# Interface edits in an antibody Fv against a YruB-family glutaredoxin-like protein

The target is a YruB-family glutaredoxin-like protein from Bacillota.

Target sequence: MENITVYTSTSCHYCHLLKDYLKEKNVAFDERNIDTDSDARAFLIKNRIMGVPAMYVGEQQIVGFDKEKIDEVLGL

Starting Fv, numbered sequentially along each chain: VH: EVQLQQSGAELVKPGASVKISCKASGYTLKVTPVNWVKQSRGKSLEWIGYIDDYDGETNYNQRFKGKATLTVDKSSSTAYIQLNSLTSEDSAVYYCARPYGSSDDFMIYWGQGTSVTVSS VL: DIVMTQTTSSLSASLGDRVTISCRASQDILLSLNWYQQKPDGTVKLLLYYAFISLSGVPSRFSGSGSGTDYSLTISNLEPEDIATYYCQQSRGDSITFGGGTKLEIK

All structures and outcomes here are computational predictions, not measurements.

## CDR-H3 and the surrounding loops

Step 1 makes heavy-chain S102Y + D104T + F106Q. Ser102 and Asp104 touch target Tyr14 and hydrogen-bond to the target backbone at Phe65 and His13, respectively, while Phe106 covers target Met50 and Gly51. Predicted affinity decreases sharply. No reliable bound arrangement emerges, so the loss of these hydrogen bonds is only a possible cause.

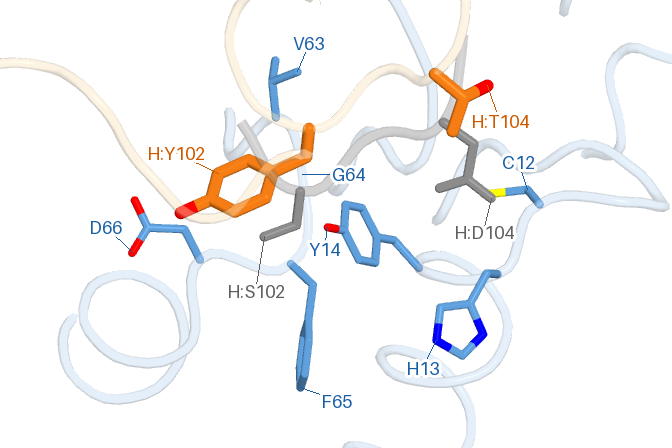
Heavy-chain S102Y + D104T near target His13, Tyr14 and Phe65, with old side chains gray, new ones orange and target residues blue. These views use one predicted model apiece and draw its polar contacts as dashes; the text counts only contacts that most of the models share.

Step 2 tries light-chain L31K + R92S. Leu31 rests against target Ile45, and Arg92 bonds through its backbone to target Ser11. The variant ranks worse. Ser92 keeps that bond, but Lys31 now lies against target Arg41, where like charges may repel.

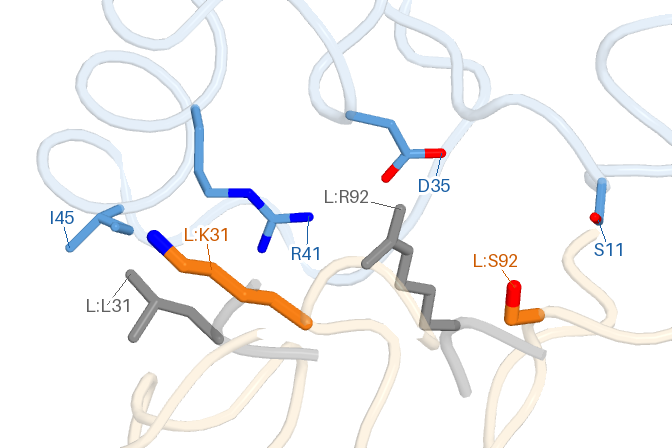
Light-chain L31K + R92S with target Ser11, Arg41 and Ile45.

Step 3 combines heavy-chain P33A + Y54F with light-chain L31F, replacing residues that touch target Tyr14, Phe65 and Ile45, respectively. The modelled interaction gets weaker. Although Ala33 adds a backbone hydrogen bond to target Tyr14 and Phe54 reaches target Leu17, Phe31 leaves target Ile45 for Arg41. That shift, shared with step 2, may contribute.

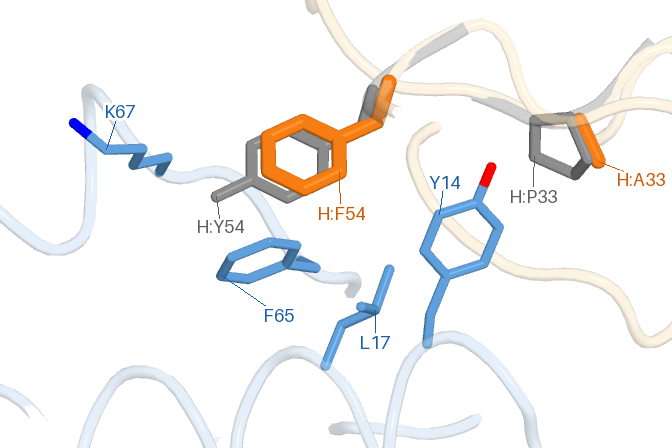
Heavy-chain P33A + Y54F beside target Tyr14, Leu17 and Phe65.

Step 4 introduces light-chain S32R + I53V. Ser32 has no persistent contact, and Ile53 meets target Ile45 and Arg48. Predicted affinity increases, making this the running best. Arg32 contacts target Ile34 and forms a salt bridge with target Asp35, while Val53 keeps both partners. The new charge pair is the likelier cause.

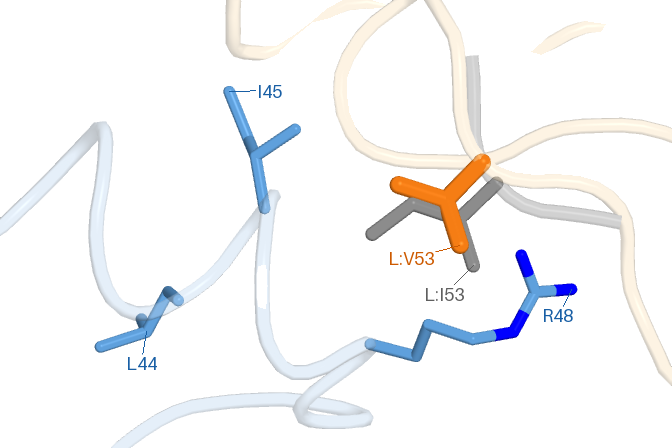
Light-chain I53V beside target Leu44, Ile45 and Arg48.

## Around target His13, Met50 and Glu68

Step 5 makes heavy-chain K30T + Y100W + F106I. Lys30 pairs with target Glu68, and both aromatics touch target Met50. The predicted effect is negative. Thr30 loses the salt bridge and Trp100 moves to target Val63, either of which could be costly. Ile106 stays on target Met50.

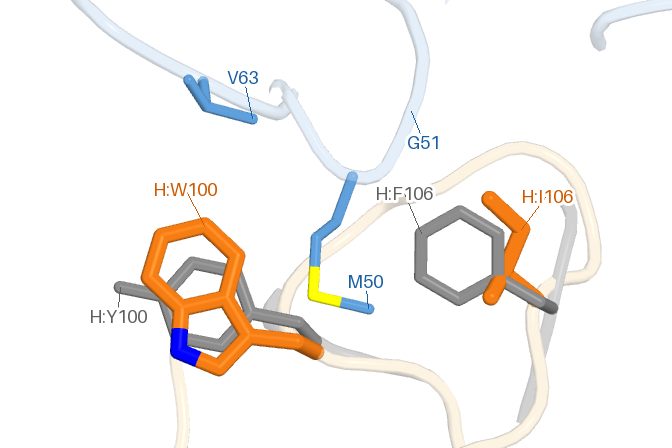
Heavy-chain Y100W + F106I with target Met50, Gly51 and Val63.

Step 6 pairs heavy-chain E57Y with light-chain F52L. Glu57 lies against target His13, and Phe52 against target Ile45. The design ranks better, and both edits carry forward. Each position keeps its partner, and heavy-chain Ile108 gains contact with target Met50. An aromatic face may suit the histidine ring better than glutamate does, though neither edit is tested alone.

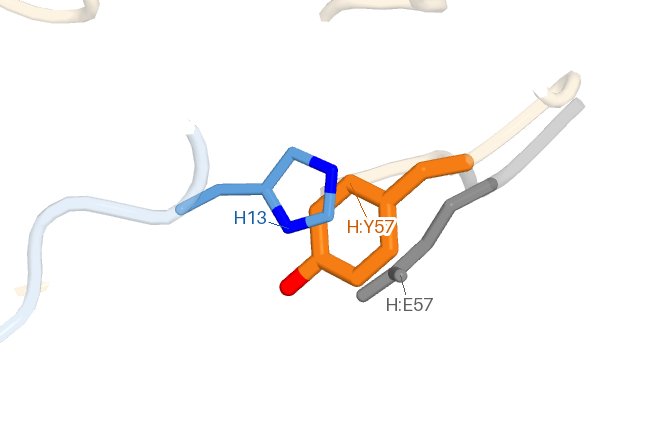
Heavy-chain E57Y beside target His13.

Step 7 joins heavy-chain V31Y + F106I to light-chain L55V. Val31 touches target Tyr14 and Phe65, while Phe106 and Leu55 meet target Met50. The modelled interaction gets stronger, and this becomes the running best. Tyr31 retains valine's partners, extends across target Asp66, Lys67 and Glu68, and hydrogen-bonds to Glu68. Its reach probably explains the gain, since Ile106 and Val55 both make less contact than before.

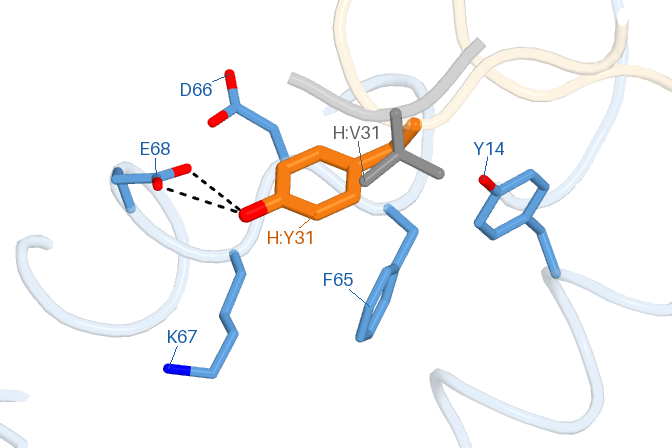
Heavy-chain V31Y with target Tyr14 and Phe65 through Glu68.

Step 8 tests heavy-chain Y100L + G101W + I106Y. Tyr100 and Ile106 contact target Met50, and Gly101 grazes target Val63 and Gly64. Predicted affinity is about unchanged, so the running best stands. Trp101 covers all three target residues and Tyr106 keeps its partner, but Leu100 largely withdraws and heavy-chain Tyr31 loses its hydrogen bond. Gains and losses may cancel.

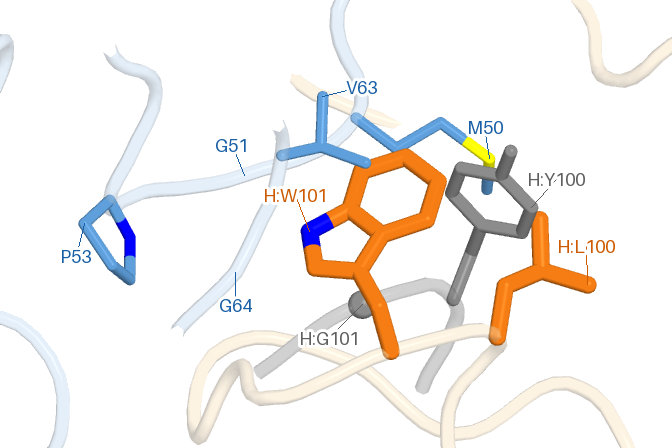
Heavy-chain Y100L + G101W near target Met50, Val63 and Gly64.

## The target surface from Asp35 to Met50

Step 9 combines heavy-chain P33L with light-chain L30R. Pro33 sits on target Tyr14, and Leu30 on target Asp35 and Arg41. The variant ranks about the same and is not kept. Leu33 preserves the tyrosine contact. Arg30 bonds to the backbone of target Asp35, but repulsion from target Arg41 may offset this.

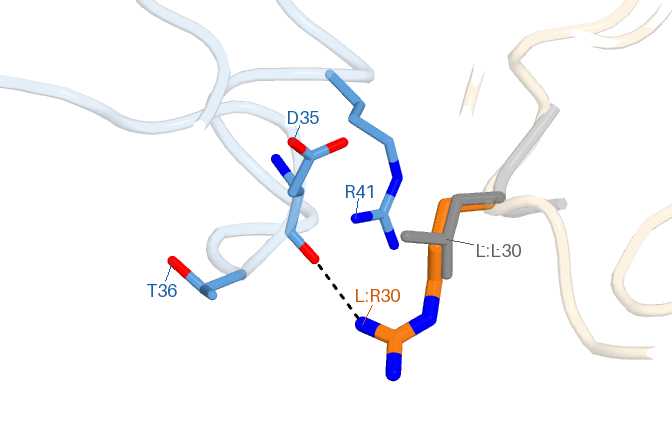
Light-chain L30R with target Asp35, Thr36 and Arg41.

Step 10 makes heavy-chain G101A with light-chain L31Y + Y50H. Gly101 and Leu31 only brush the target, whereas Tyr50 lies on its Leu44, Ile45 and Gly51. Predicted affinity decreases. Ala101 meets target Val63 and light-chain Tyr31 meets target Ile45, while His50 shifts to target Met50 and the Ile49 backbone. Losing Tyr50's hydrophobic packing and heavy-chain Tyr31's hydrogen bond may outweigh these additions.

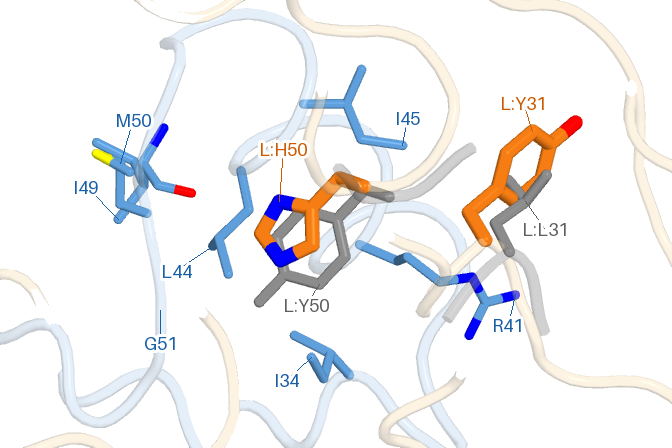
Light-chain L31Y + Y50H near target Leu44, Ile45, Ile49 and Met50.

Step 11 introduces heavy-chain I108F with light-chain Y49E + V55I. Ile108 touches target Met50, which Val55 skims. Framework Tyr49 spans target Arg48 to Met50 and hydrogen-bonds to the Arg48 backbone. The modelled interaction gets much weaker. Glu49 retains only the methionine contact, while Phe108 and Ile55 change little, suggesting that the tyrosine's ring and hydroxyl matter.

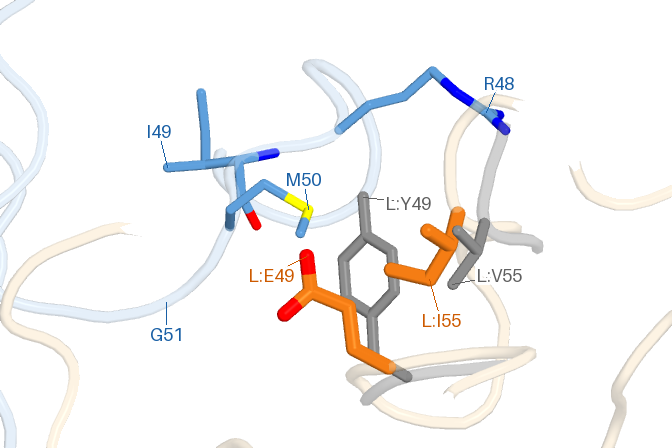
Light-chain Y49E + V55I beside target Arg48 through Gly51.

## CDR-H2 and the light-chain contacts

Step 12 pairs heavy-chain D55Y with light-chain S54D. Asp55 hydrogen-bonds to target His13, and Ser54's backbone to target Arg48. The predicted effect is negative, although Asp54 adds a salt bridge to that arginine. Tyr55 trades target His13 for Tyr14, Leu17 and Phe65, bonding to the Phe65 backbone. Heavy-chain Tyr31 and Tyr54 lose contacts on this same patch, which suggests crowding.

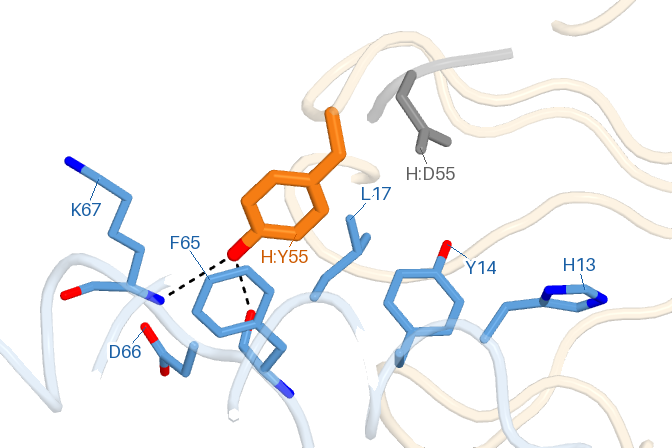
Heavy-chain D55Y with target His13, Tyr14, Leu17 and Phe65.

Step 13 tries heavy-chain D53W with light-chain R32I. Asp53 hydrogen-bonds to target Tyr14, and Arg32 pairs with target Asp35. The design ranks worse. Trp53 finds no stable partner, Ile32 scarcely reaches the target, and heavy-chain Tyr31 loses its hydrogen bond. The hydrophobic replacements apparently cannot repay the lost polar interactions.

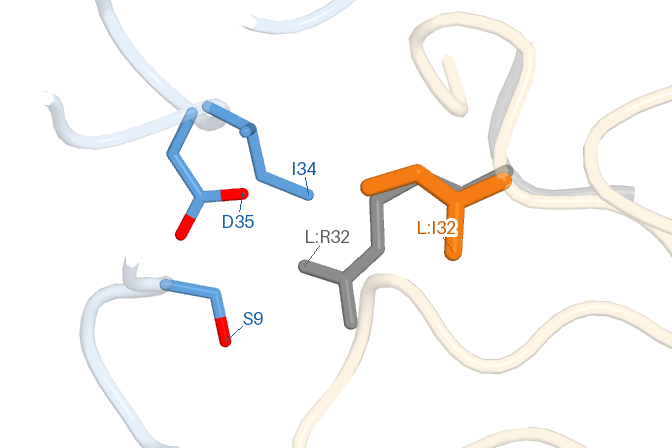
Light-chain R32I near target Ser9, Ile34 and Asp35.

## CDR-H3 and the region around target Arg48

Step 14 makes heavy-chain I106F with light-chain S54N. Ile106 contacts target Met50, and Ser54 bonds to target Arg48. The predicted effect is roughly neutral, and neither edit is kept. Both contacts persist, plausibly because either hydrophobe can meet methionine and a backbone bond needs no particular side chain.

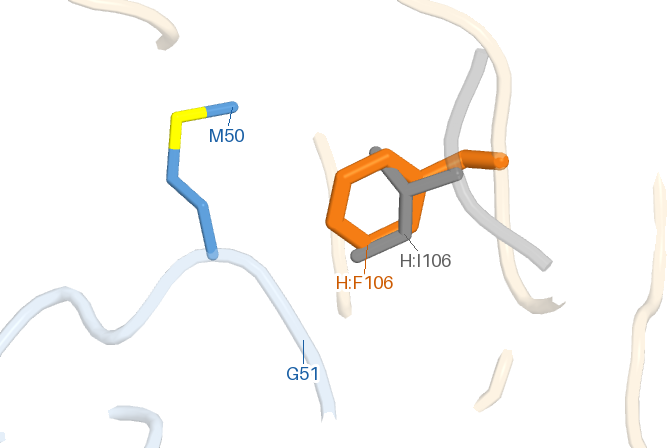
Heavy-chain I106F beside target Met50 and Gly51.

Step 15 combines heavy-chain Y50R with light-chain Y49V + V53Y. Tyr50 lightly touches target His13, Tyr49 covers target Arg48 to Met50, and Val53 meets target Ile45 and Arg48. Predicted affinity decreases greatly. Arg50 has no lasting contact, Val49 only skims target Met50, and Tyr53 keeps just target Arg48. As in step 11, removing Tyr49 is the likeliest cause.

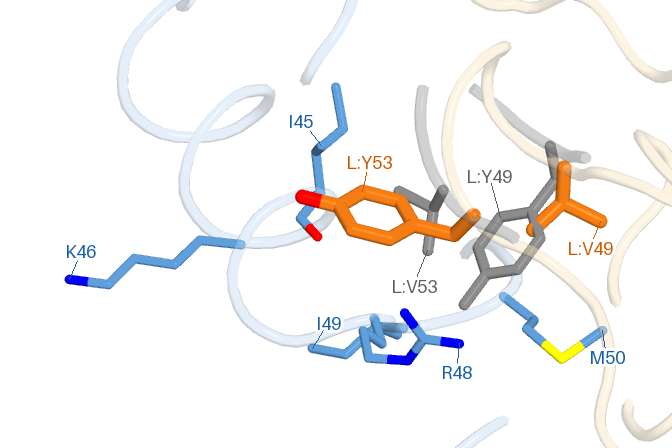
Light-chain Y49V + V53Y with target Ile45, Arg48 and Met50.

Step 16 tests heavy-chain S102A with light-chain L30F. Ser102 bonds to the backbone of target Phe65, and Leu30 touches target Asp35 and Arg41. The modelled interaction gets weaker. Phe30 leaves the aspartate but gains a backbone bond to the arginine. Ala102 still meets target Tyr14 and Gly64 but lacks the bonding hydroxyl, and heavy-chain Tyr31 releases target Glu68. Both polar losses may contribute.

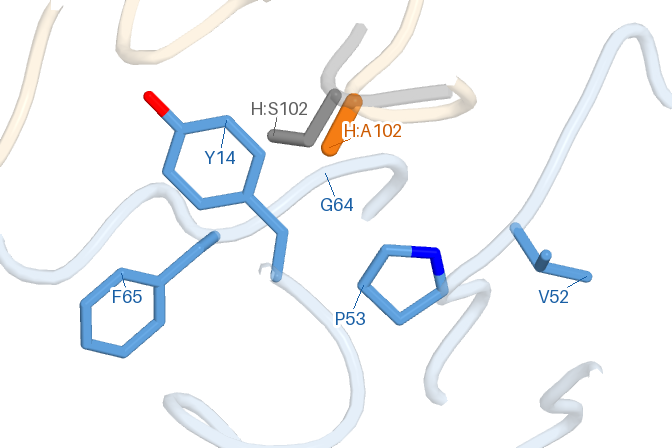
Heavy-chain S102A near target Tyr14, Gly64 and Phe65.

## The whole interface

The overall best is the step 7 design, which ranks far better than the start and has a confidently predicted interface. It carries heavy-chain V31Y + E57Y + F106I and light-chain S32R + F52L + I53V + L55V.

Final sequence: VH: EVQLQQSGAELVKPGASVKISCKASGYTLKYTPVNWVKQSRGKSLEWIGYIDDYDGYTNYNQRFKGKATLTVDKSSSTAYIQLNSLTSEDSAVYYCARPYGSSDDIMIYWGQGTSVTVSS VL: DIVMTQTTSSLSASLGDRVTISCRASQDILLRLNWYQQKPDGTVKLLLYYALVSVSGVPSRFSGSGSGTDYSLTISNLEPEDIATYYCQQSRGDSITFGGGTKLEIK

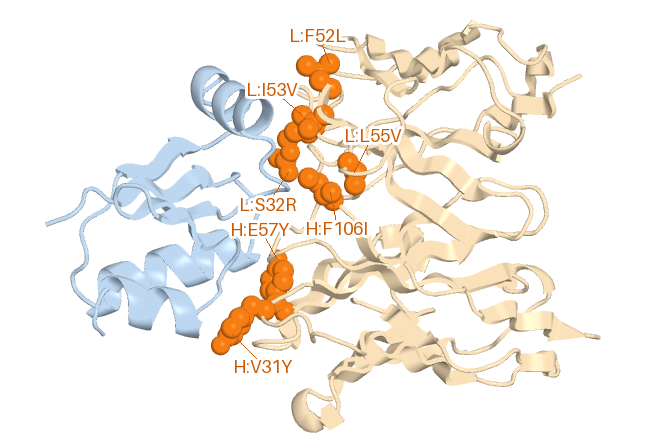
The final complex, with the target pale blue, the binder pale orange and side chains that differ from the start as orange spheres.

Because every step combines edits, individual preferences are inferences. On the heavy chain, the predictions favor Tyr31 reaching toward target Glu68, Lys30 pairing with that acid, and Tyr57 against target His13. They also favor small hydrogen-bonding residues at heavy-chain positions 53, 55 and 102, and either isoleucine or phenylalanine at 106 against target Met50.

On the light chain, they favor Tyr49 across target Arg48 to Met50, Arg32 opposite target Asp35, and Tyr50 with modest hydrophobes at 52 and 53 around target Ile45. They disfavor removing light-chain Tyr49, replacing hydrogen-bonding or charge-paired residues with hydrophobes, and crowding the patch at target Tyr14 and Phe65. Positive charge beside target Arg41 brings no predicted benefit.